Side-chain edits in a minibinder against a DUF1643 domain-containing protein

The binder covers a surface of strands and loops on a DUF1643 domain-containing protein from Bacillota, where nonpolar side chains lie among several acidic ones. The starting design has 92 residues and meets this surface mainly through its second helix. All structures and changes in binding described here are predictions, and none has been measured.

Target sequence: MNDKVTKCKFLYPKGQEPDFCNPLIYEPYRFAIGKKGKNMLFTVCMNPSAASDDISDKTVNRVINASIQLGYDGWIVLNTYPERATNSANMDEYNKCLAEKNLAVIREYIIENEIKEVWGAWGNLSRKALKEGRNSILALFKELDVKVFHFAEPTKNGEPRHPTPRGKQLETTSENKRYYEF

Starting binder sequence: MSREDVELVRRFLEEQSEDEELTERARRRAGFYARVIRRVLESGSGGNEELRQLIASSTPEELVAYLFRGSPEDSRILTERFRRYEEEEARR

Predicted structure:
Amino acid sequence: MNDKVTKCKFLYPKGQEPDFCNPLIYEPYRFAIGKKGKNMLFTVCMNPSAASDDISDKTVNRVINASIQLGYDGWIVLNTYPERATNSANMDEYNKCLAEKNLAVIREYIIENEIKEVWGAWGNLSRKALKEGRNSILALFKELDVKVFHFAEPTKNGEPRHPTPRGKQLETTSENKRYYEF
Amino acid sequence: MSREDVELVRRFLEEQSEDEELTERARRRAGFYARVIRRVLESGSGGNEELRQLIASSTPEELVAYLFRGSPEDSRILTERFRRYEEEEARR
């Protein structure tokens, strides 16, 4: 009955299930999903993947694993632009209203949780909406004095690496942590 | 909706998250919504404005139906189950 074979790889690790998602009900966009904690790992990825309230994906599980490895007790995935990856063909034009809402949500979470640094993990950005979202978020982080870190060397284009890179898996250890200048 | 009503919905959803007669998807979503509601009960706000507004404007049954509206089948099933659950709690 259930899609166990299709979904086994993408179950949330036990004890790491999300307890918030914005919007609450599924939409073709998502501003945030996470598990609340006293010390949360904040991550900014490219745009939302298939992960949802009930099922995870490779990207979100790598964020979760990084949070555990780095000693955080919560995690949140934010994005440069809120339209889900499965709808990338619908990103023909920058949706200003959606982008402004995304930025507002990020601001609220940063302030409410007194966040001083965020894992930048958006990778190479091929679409204008993603680049503009990244730029707006970086401007927000500068305004709020929020630092951005990443792991290993940047991509050839100078971007922080995405959690699901091609080839060698990204090592999310304290020794591999670098700060991103912007 | 009263705090007692919200807790009734939370407990119901938590129990559904363990019920093998439901699909895995329905169980996981029930678990997720139970966790979200628990956070609202504990914190009062903090990024759950949509849920707070639903709580303020809905009956318990309406909330259950809304949470599962992305799947009409699940919405129907969970709403029917909630009606029975509510009746059983009222017997006490």
């Amino acid at each position: 009955m259930n899609d166990k074979v299709t979904k086994c790889k993408f179950l949330y690790p036990k004890g790491q299930e999300p307890d918030f998602c914005n919007p609450l009900i599924y939409e073709p966009y998502r501003f945030a999903i996470g598990k609340k904690g006293k010390n949360m790992l904040f991550t900014v990825c490219m745009n939302p993947s298939a992960a949802s309230d009930d099922i995870s994906d490779k990207t979100v599980n790598r964020v979760i694993n990084a949070s555990i490895q780095l000693g955080y007790d919560g995690w949140i995935v934010l994005n440069t632009y809120p339209e889900r990856a499965t709808n990338s063909a619908n990103m023909d034009e920058y949706n200003k209203c959606l982008a402004e809402k995304n930025l507002a949500v990020i601001r609220e979470y940063i302030i409410e949780n007194e966040i001083k640094e965020v894992w930048g993990a958006w990778g190479n950005l091929s679409r204008k909406a993603l680049k503009e979202g990244r730029n707006s978020i970086l401007a927000l982080f500068k305004e709020l004095d929020v630092k951005v870190f990443h792991f290993a060397e940047p991509t050839k284009n100078g971007e922080p690496r995405h959690p699901t890179p091609r080839g060698k898996q990204l090592e999310t250890t304290s020794e591999n942590k670098r700060y991103y200048e912007f | 909706m009263s705090r007692e009503d919200v807790e009734l919905v939370r407990r119901f959803l938590e129990e559904q998250s363990e019920d093998e007669e439901l699909t895995e998807r329905a169980r996981r979503r029930a678990g997720f919504y139970a966790r979200v509601i628990r956070r609202v009960l504990e914190s009062g706000s903090g990024g759950n404005e949509e849920l707070r507004q639903l709580i303020a404007s809905s009956t318990p049954e309406e909330l259950v139906a809304y949470l599962f509206r992305g799947s009409p089948e699940d919405s129907r099933i969970l709403t029917e189950r909630f009606r029975r659950y509510e009746e059983e709690e009222a017997r006490r």

At the start, binder F32 lies against target P18, D19, F20, C21, L24 and D53. Binder R25 and R29 pair with the acidic target loop bearing D53 and D54, while binder R35 and R39 face target D19. Each round edits the running best, initially the starting design, and is judged against it.

Round 1. The edits are E24->Y + Y33->R. Binder E24 has no stable target contact, whereas Y33 rests on target L24 and I25 and hydrogen-bonds to target D53. The pair is disfavored by the calculation. The variant cannot be placed reliably on the target, so its contacts are unknown. Exchanging a ring for a charged chain beside two nonpolar residues is a plausible cost, although the edits are not separated.

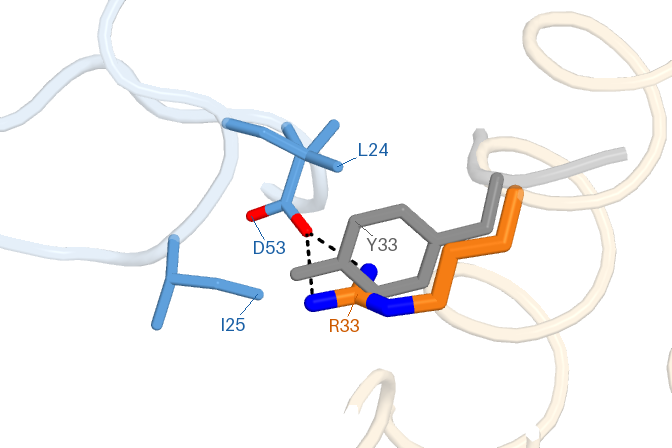
Binder Y33->R near target L24, I25 and D53, with the old side chain in gray, the new one in orange and target residues in blue. Throughout, dashed lines are the polar contacts of just the one model drawn; the text counts only contacts that most of the models share.

Round 2. R25->E + F32->R changes a salt-bridge partner of target D54 and the ring that spans target P18 to C21, L24 and D53. The calculation strongly disfavors the variant. No dependable bound structure emerges. Either edit could be responsible: glutamate would face a like charge, and arginine would replace a broad nonpolar face with a group that is costly to bury.

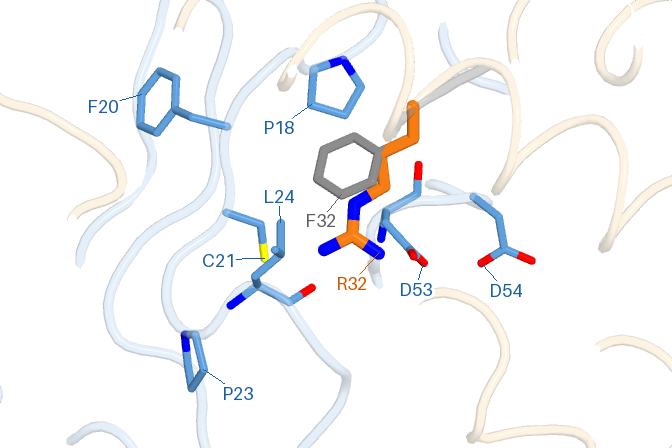
Binder F32->R, overlaid on the earlier design's pose, with target residues including P18, F20, C21 and L24.

Round 3. In E24->W + V36->H, binder E24 makes no persistent contact, and V36 sits against target D19 and L24. This combination is disfavored. Its placement on the target is uncertain. Histidine may be too bulky for position 36, but an effect of the tryptophan cannot be excluded.

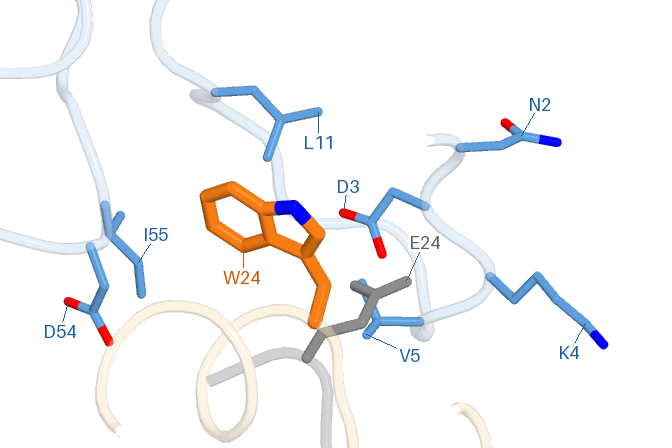
Binder E24->W with target residues including K4, V5, L11 and D54.

Round 4. F32->H + E50->S alters the ring over target P18 to C21 and a helix 3 glutamate that leans on target L24 and hydrogen-bonds to its backbone. The result is strongly disfavored by the calculation. With no trustworthy model of the complex, the reason is conjecture: histidine is smaller and more polar than phenylalanine, and serine may be too short to keep the backbone bond.

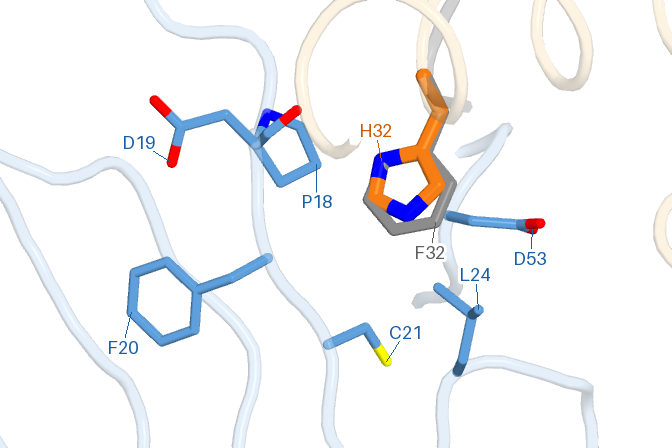
Binder F32->H, superimposed on the earlier design's pose, beside target P18 to C21, L24 and D53.

Round 5. S45->P + G47->F falls in the binder loop after helix 2, where S45 has no steady partner and G47 only grazes target Y109 and E112. The calculation favors the pair, and both edits enter the running best. F47 nestles among target F20, K36, M40, I76, Y109 and N113, while P45 just brushes target K36. Binder R28 loses its contact with target L11. Filling this largely hydrophobic pocket is the likely gain, though proline may also help by stiffening the loop.

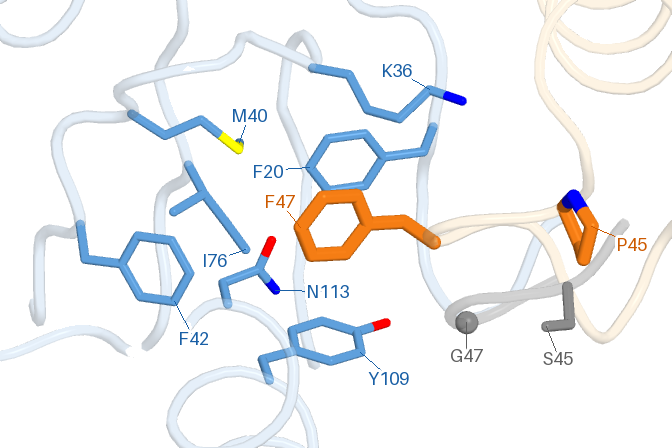
Binder S45->P + G47->F with target F20, K36, M40, F42, I76, Y109 and N113.

Round 6. The edits are R29->K + Y33->Q. Binder R29 forms salt bridges with target D53 and D54, and Y33 engages target L24, I25 and D53. The variant is disfavored by a wide margin. K29 still lies against target D54 but forms a salt bridge only with D53, and Q33 hardly reaches the tyrosine's former partners. Both the reduced charge pairing and the missing ring may contribute.

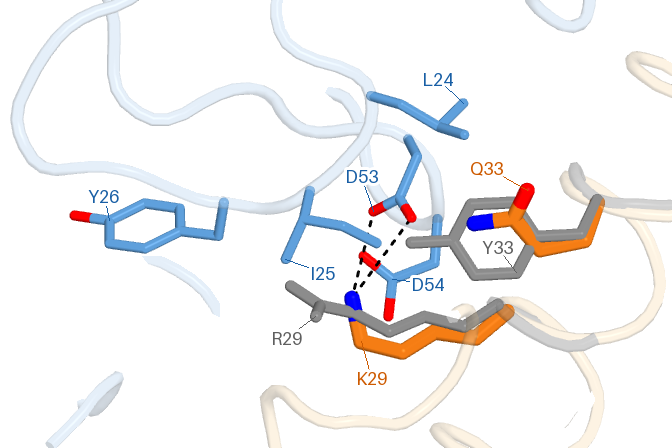
Binder R29->K + Y33->Q with target L24, I25, Y26, D53 and D54.

Round 7. F32->R + R69->K replaces the ring on target P18 to C21 along with a loop arginine that skims target I25 and E27. The calculation strongly disfavors this pair. It yields no reliable binding geometry. Since R69->K conserves the charge at a marginal contact, loss of the phenylalanine, shared with round 2, is the likelier cause.

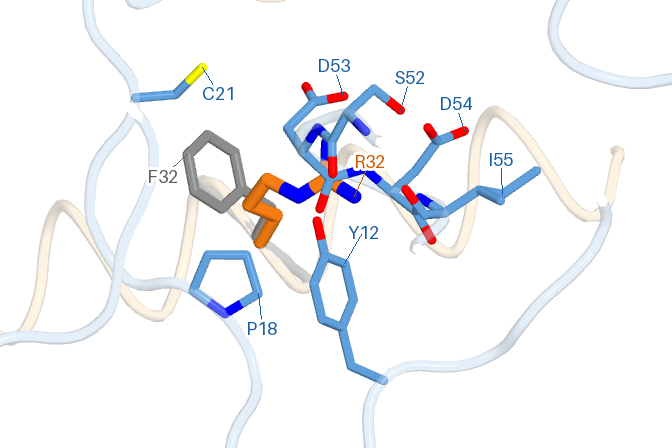
Binder F32->R, laid onto the earlier design's pose, with target residues including P18, C21, D53 and D54.

Round 8. R29->A + F47->Y changes the arginine paired with target D53 and D54 and the ring in the pocket around target F20, M40 and I76. The combination is strongly disfavored. Its contacts cannot be assigned with confidence. Alanine cannot form salt bridges, and tyrosine would bring a hydroxyl into nonpolar surroundings, so each edit has a possible cost.

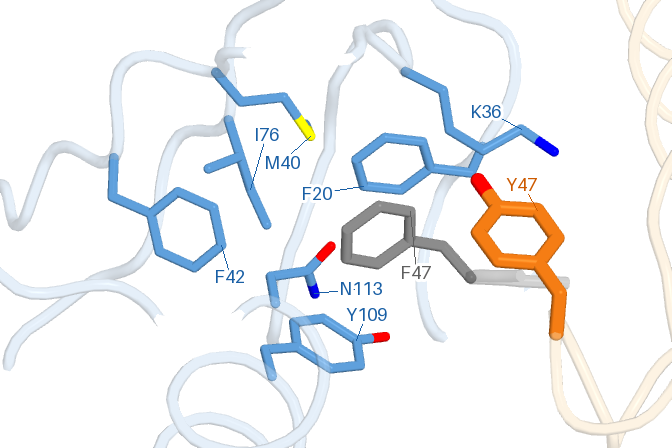
Binder F47->Y, overlaid on the earlier design's pose, with target residues including F20, M40, I76 and Y109.

Round 9. The edits are Y33->N + N48->R. Binder Y33 meets target L24, I25 and D53, while N48 hydrogen-bonds to the backbone of target D19 and rests against target F20. The calculation disfavors the variant heavily. No convincing complex is obtained. Asparagine probably cannot cover the surface that a ring does at position 33, and arginine may be too long for the close backbone contact at position 48.

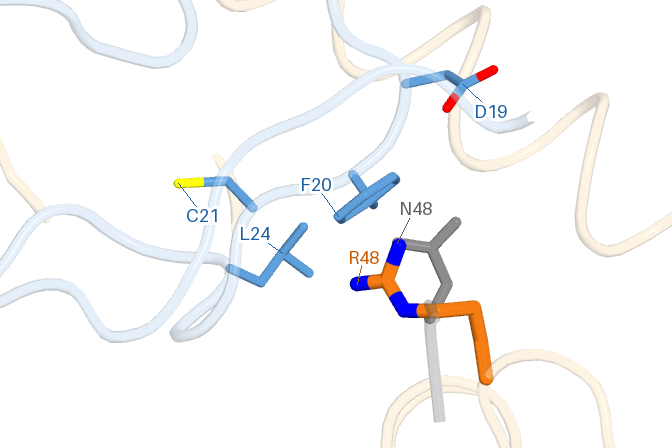
Binder N48->R, superimposed on the earlier design's pose, near target D19, F20, C21 and L24.

Round 10. In V36->A + R39->S, binder V36 touches target D19 and L24, and R39 lies along target D19 and K36, forming a salt bridge with the aspartate. The pair is strongly favored by the calculation and is carried forward. A36 and S39 have only glancing contact with the target. Elsewhere, binder R28 regains target L11 and adds a salt bridge and a backbone hydrogen bond with target D54. Binder R29 gives up its bridge to that aspartate, and binder Y66 comes off target I25. The local contacts do not explain the gain; smaller side chains may let the helix settle differently.

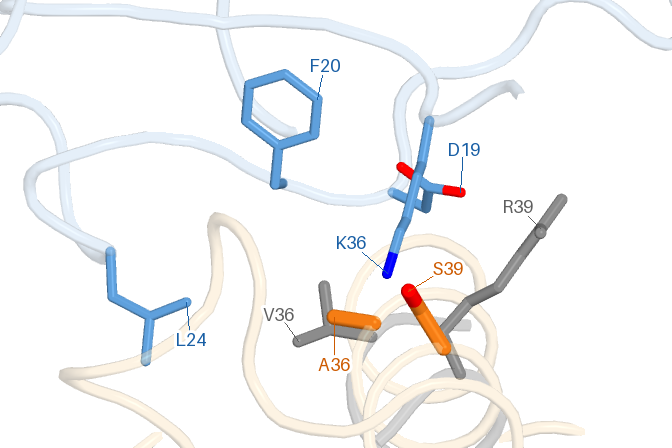
Binder V36->A + R39->S with target D19, F20, L24 and K36.

Round 11. The edits are F47->Y + I55->V. Binder F47 now contacts target F20, K36, M40, F42, I76 and Y109, and binder I55 has no lasting contact. The variant is strongly disfavored. Y47 hydrogen-bonds to target N113 but no longer reaches target M40, F42 or I76, and V55 remains off the interface. The hydroxyl seems to keep the ring from the pocket's nonpolar lining, though valine could also affect the binder's own packing.

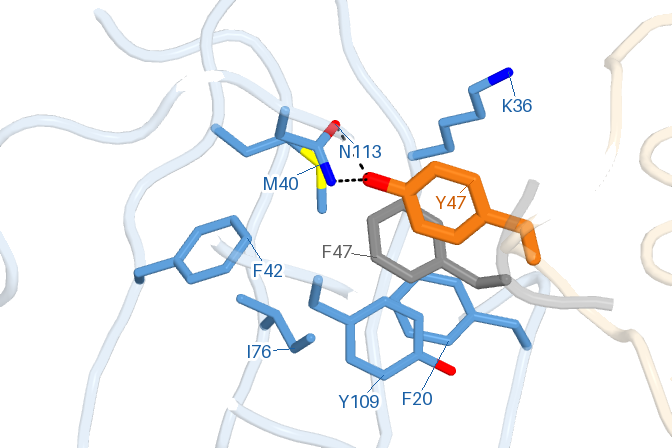
Binder F47->Y with target residues including M40, F42, I76 and N113.

Round 12. G44->E + L51->W alters a loop glycine in faint contact with target K36 and a leucine resting on target L24. The calculation strongly disfavors these edits. E44 finds no steady partner, and W51 still meets target L24. Binder Y66 regains target I25, but binder F47 loses target F42 and I76, and binder N48 loses its bond to the target D19 backbone. Either a less flexible residue 44 or a bulkier residue 51 may displace the loop.

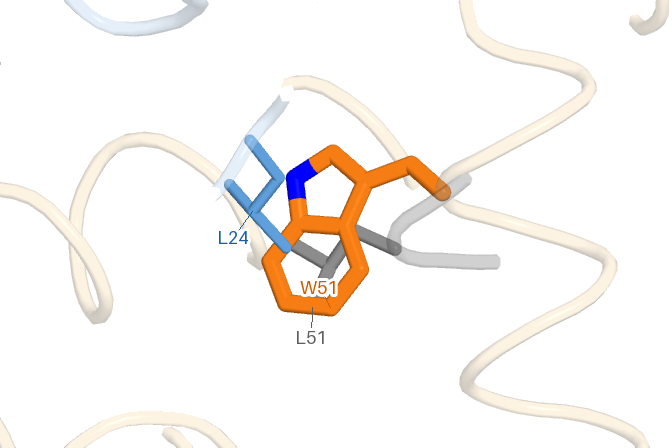
Binder L51->W beside target L24.

Round 13. E42->R + F47->G combines an edit at binder E42, which has no regular target contact, with one at the ring seated against target F20, M40, F42 and I76. The outcome is strongly disfavored. R42 also stays clear of the target, and G47 makes only a backbone hydrogen bond to target Y109. Emptying the pocket is the probable cost, consistent with round 5.

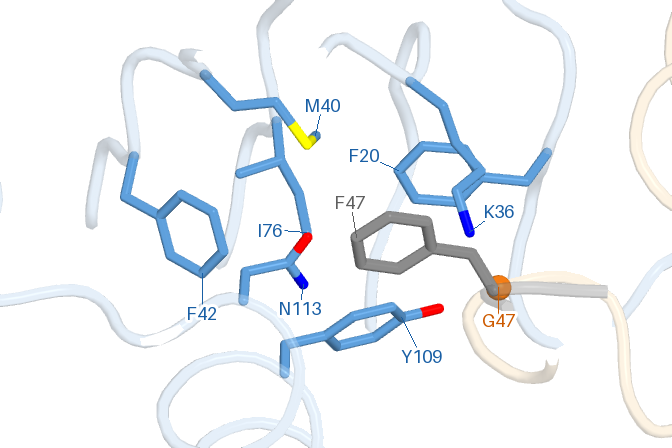
Binder F47->G with target residues including F20, M40, F42, I76 and Y109.

Round 14. In F32->R + N48->S, binder F32 covers target P18 to C21, L24 and D53, and N48 contacts target F20 and the D19 backbone. The calculation disfavors the pair. R32 retains only target D53, while S48 scarcely touches target D19, F20 and K36. Binder S39 gains a hydrogen bond to target K36, binder Y66 replaces R69 against target I25, and binder R35 leaves target D19. These shifts apparently fail to offset the reduced coverage of the target strand.

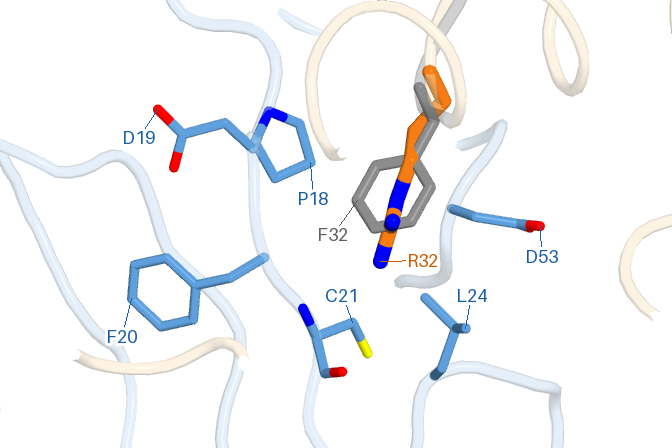
Binder F32->R with target P18, D19, F20, C21, L24 and D53.

Round 15. E50->L + R69->Y changes the glutamate bonded to the backbone of target L24 and the arginine now lying on target I25. This variant is disfavored by a large margin. Both new side chains keep the same packing partners, but the hydrogen bond is gone. Binder P45 gains target N113, and binder R28 loses target L11. A need for the polar contact at position 50 would also fit round 4, although neither round isolates it.

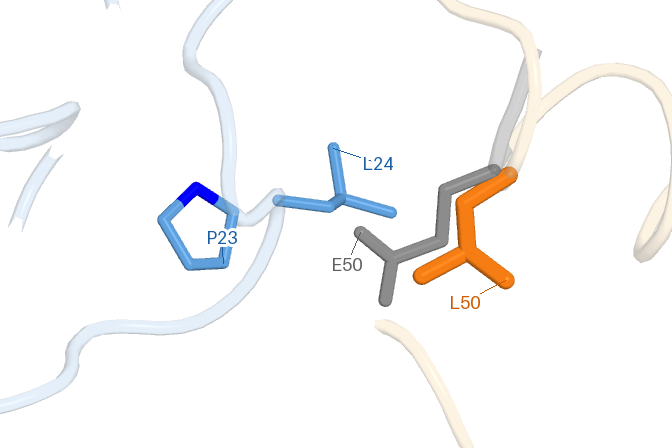
Binder E50->L near target P23 and L24.

Round 16. The edits are Y33->H + S43->G. Binder Y33 sits on target L24 and I25 and hydrogen-bonds to target D53, while S43 lightly touches target K36. The pair is favored by the calculation and joins the running best. H33 keeps only target L24, the G43 backbone hydrogen-bonds to target K36, and binder Y66 returns to target I25. Glycine may let the loop turn toward the lysine. Histidine preserves a ring, unlike the earlier replacements at position 33, which may be why it is accommodated.

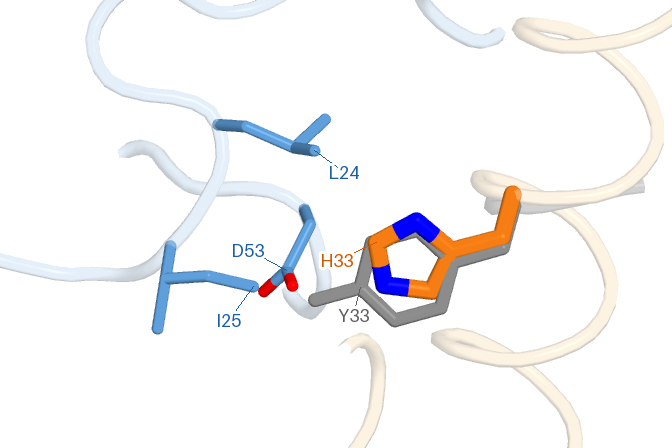
Binder Y33->H with target L24, I25 and D53.

Round 17. In Y66->K + G70->S, binder Y66 rests on target I25, and G70 has no consistent contact. The calculation is essentially indifferent, and the running best is unchanged. K66 and S70 each merely brush target I25. The tyrosine contact, which comes and goes between variants, appears to contribute little.

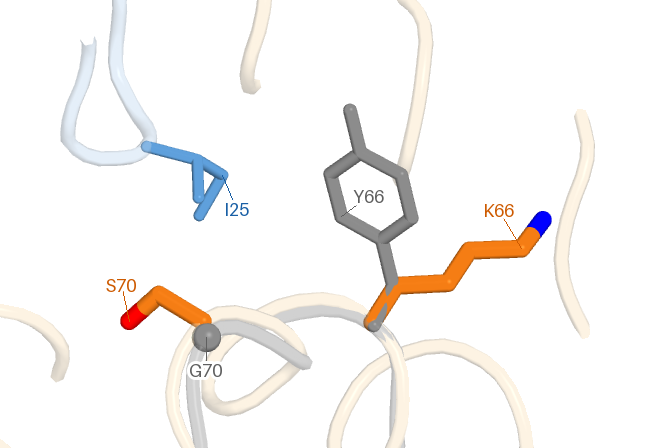
Binder Y66->K + G70->S beside target I25.

Round 18. F47->G + E62->A replaces the ring surrounded by target F20, K36, M40, F42, I76, Y109 and N113, together with a helix 4 glutamate that has no stable target contact. The calculation disfavors the variant. G47 makes only slight contact with target F20 and Y109, A62 gains no partner, and binder Y66 loses target I25. As in round 13, the vacant pocket is the most likely explanation.

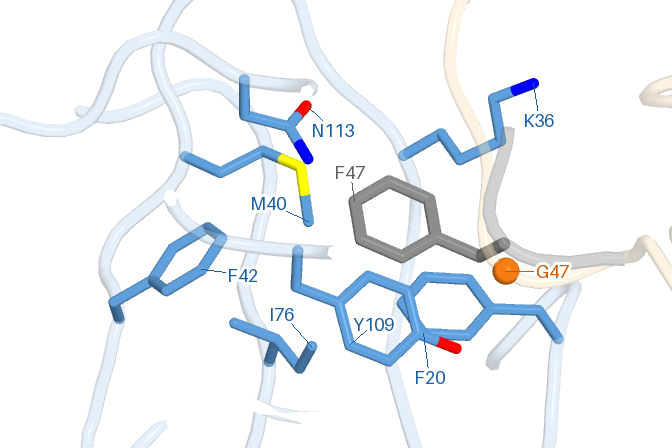
Binder F47->G with target F20, K36, M40, F42, I76, Y109 and N113.

The best design overall is that of round 16, which carries Y33->H + V36->A + R39->S + S43->G + S45->P + G47->F. The calculation strongly favors it over the start, and its interface is predicted with confidence.

Final binder sequence: MSREDVELVRRFLEEQSEDEELTERARRRAGFHARAIRSVLEGGPGFNEELRQLIASSTPEELVAYLFRGSPEDSRILTERFRRYEEEEARR

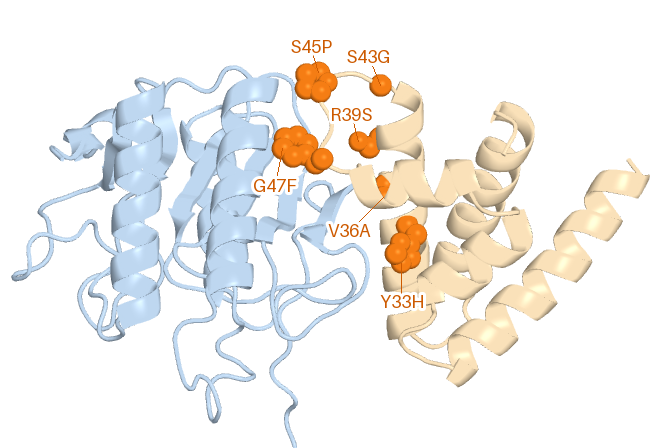
The whole final complex, with the target in pale blue, the binder in pale orange and side chains that differ from the start as orange spheres.

For this target, the predictions favor a binder with two phenylalanine anchors: F32 over target P18 to C21, and F47 in the pocket lined by target F20, M40, F42, I76 and Y109. Every variant with arginine or histidine at position 32, or with tyrosine or glycine replacing F47, is disfavored. Because all edits come in pairs, these and the other single-position preferences are inferences.

Along binder helix 2, the favored designs keep arginines at 25, 28 and 29 facing the target's D53 and D54 loop, and R35 beside target E17 to D19, although positions 28 and 35 are never varied. The predictions prefer a ring at binder position 33 against target L24 over arginine, glutamine or asparagine. They also prefer small side chains at 36 and 39 taken together, even at the price of a salt bridge.

Beyond that helix, the favored arrangement has binder G43 and P45 offering backbone hydrogen bonds to target K36, with binder N48 and E50 bonding to the backbone of target D19 and L24, respectively. Binder position 66 appears tolerant. The predictions argue against giving up the side-chain hydrogen bonds at 48 and 50, adding bulk at 44 and 51 together, or making either anchor smaller or more polar.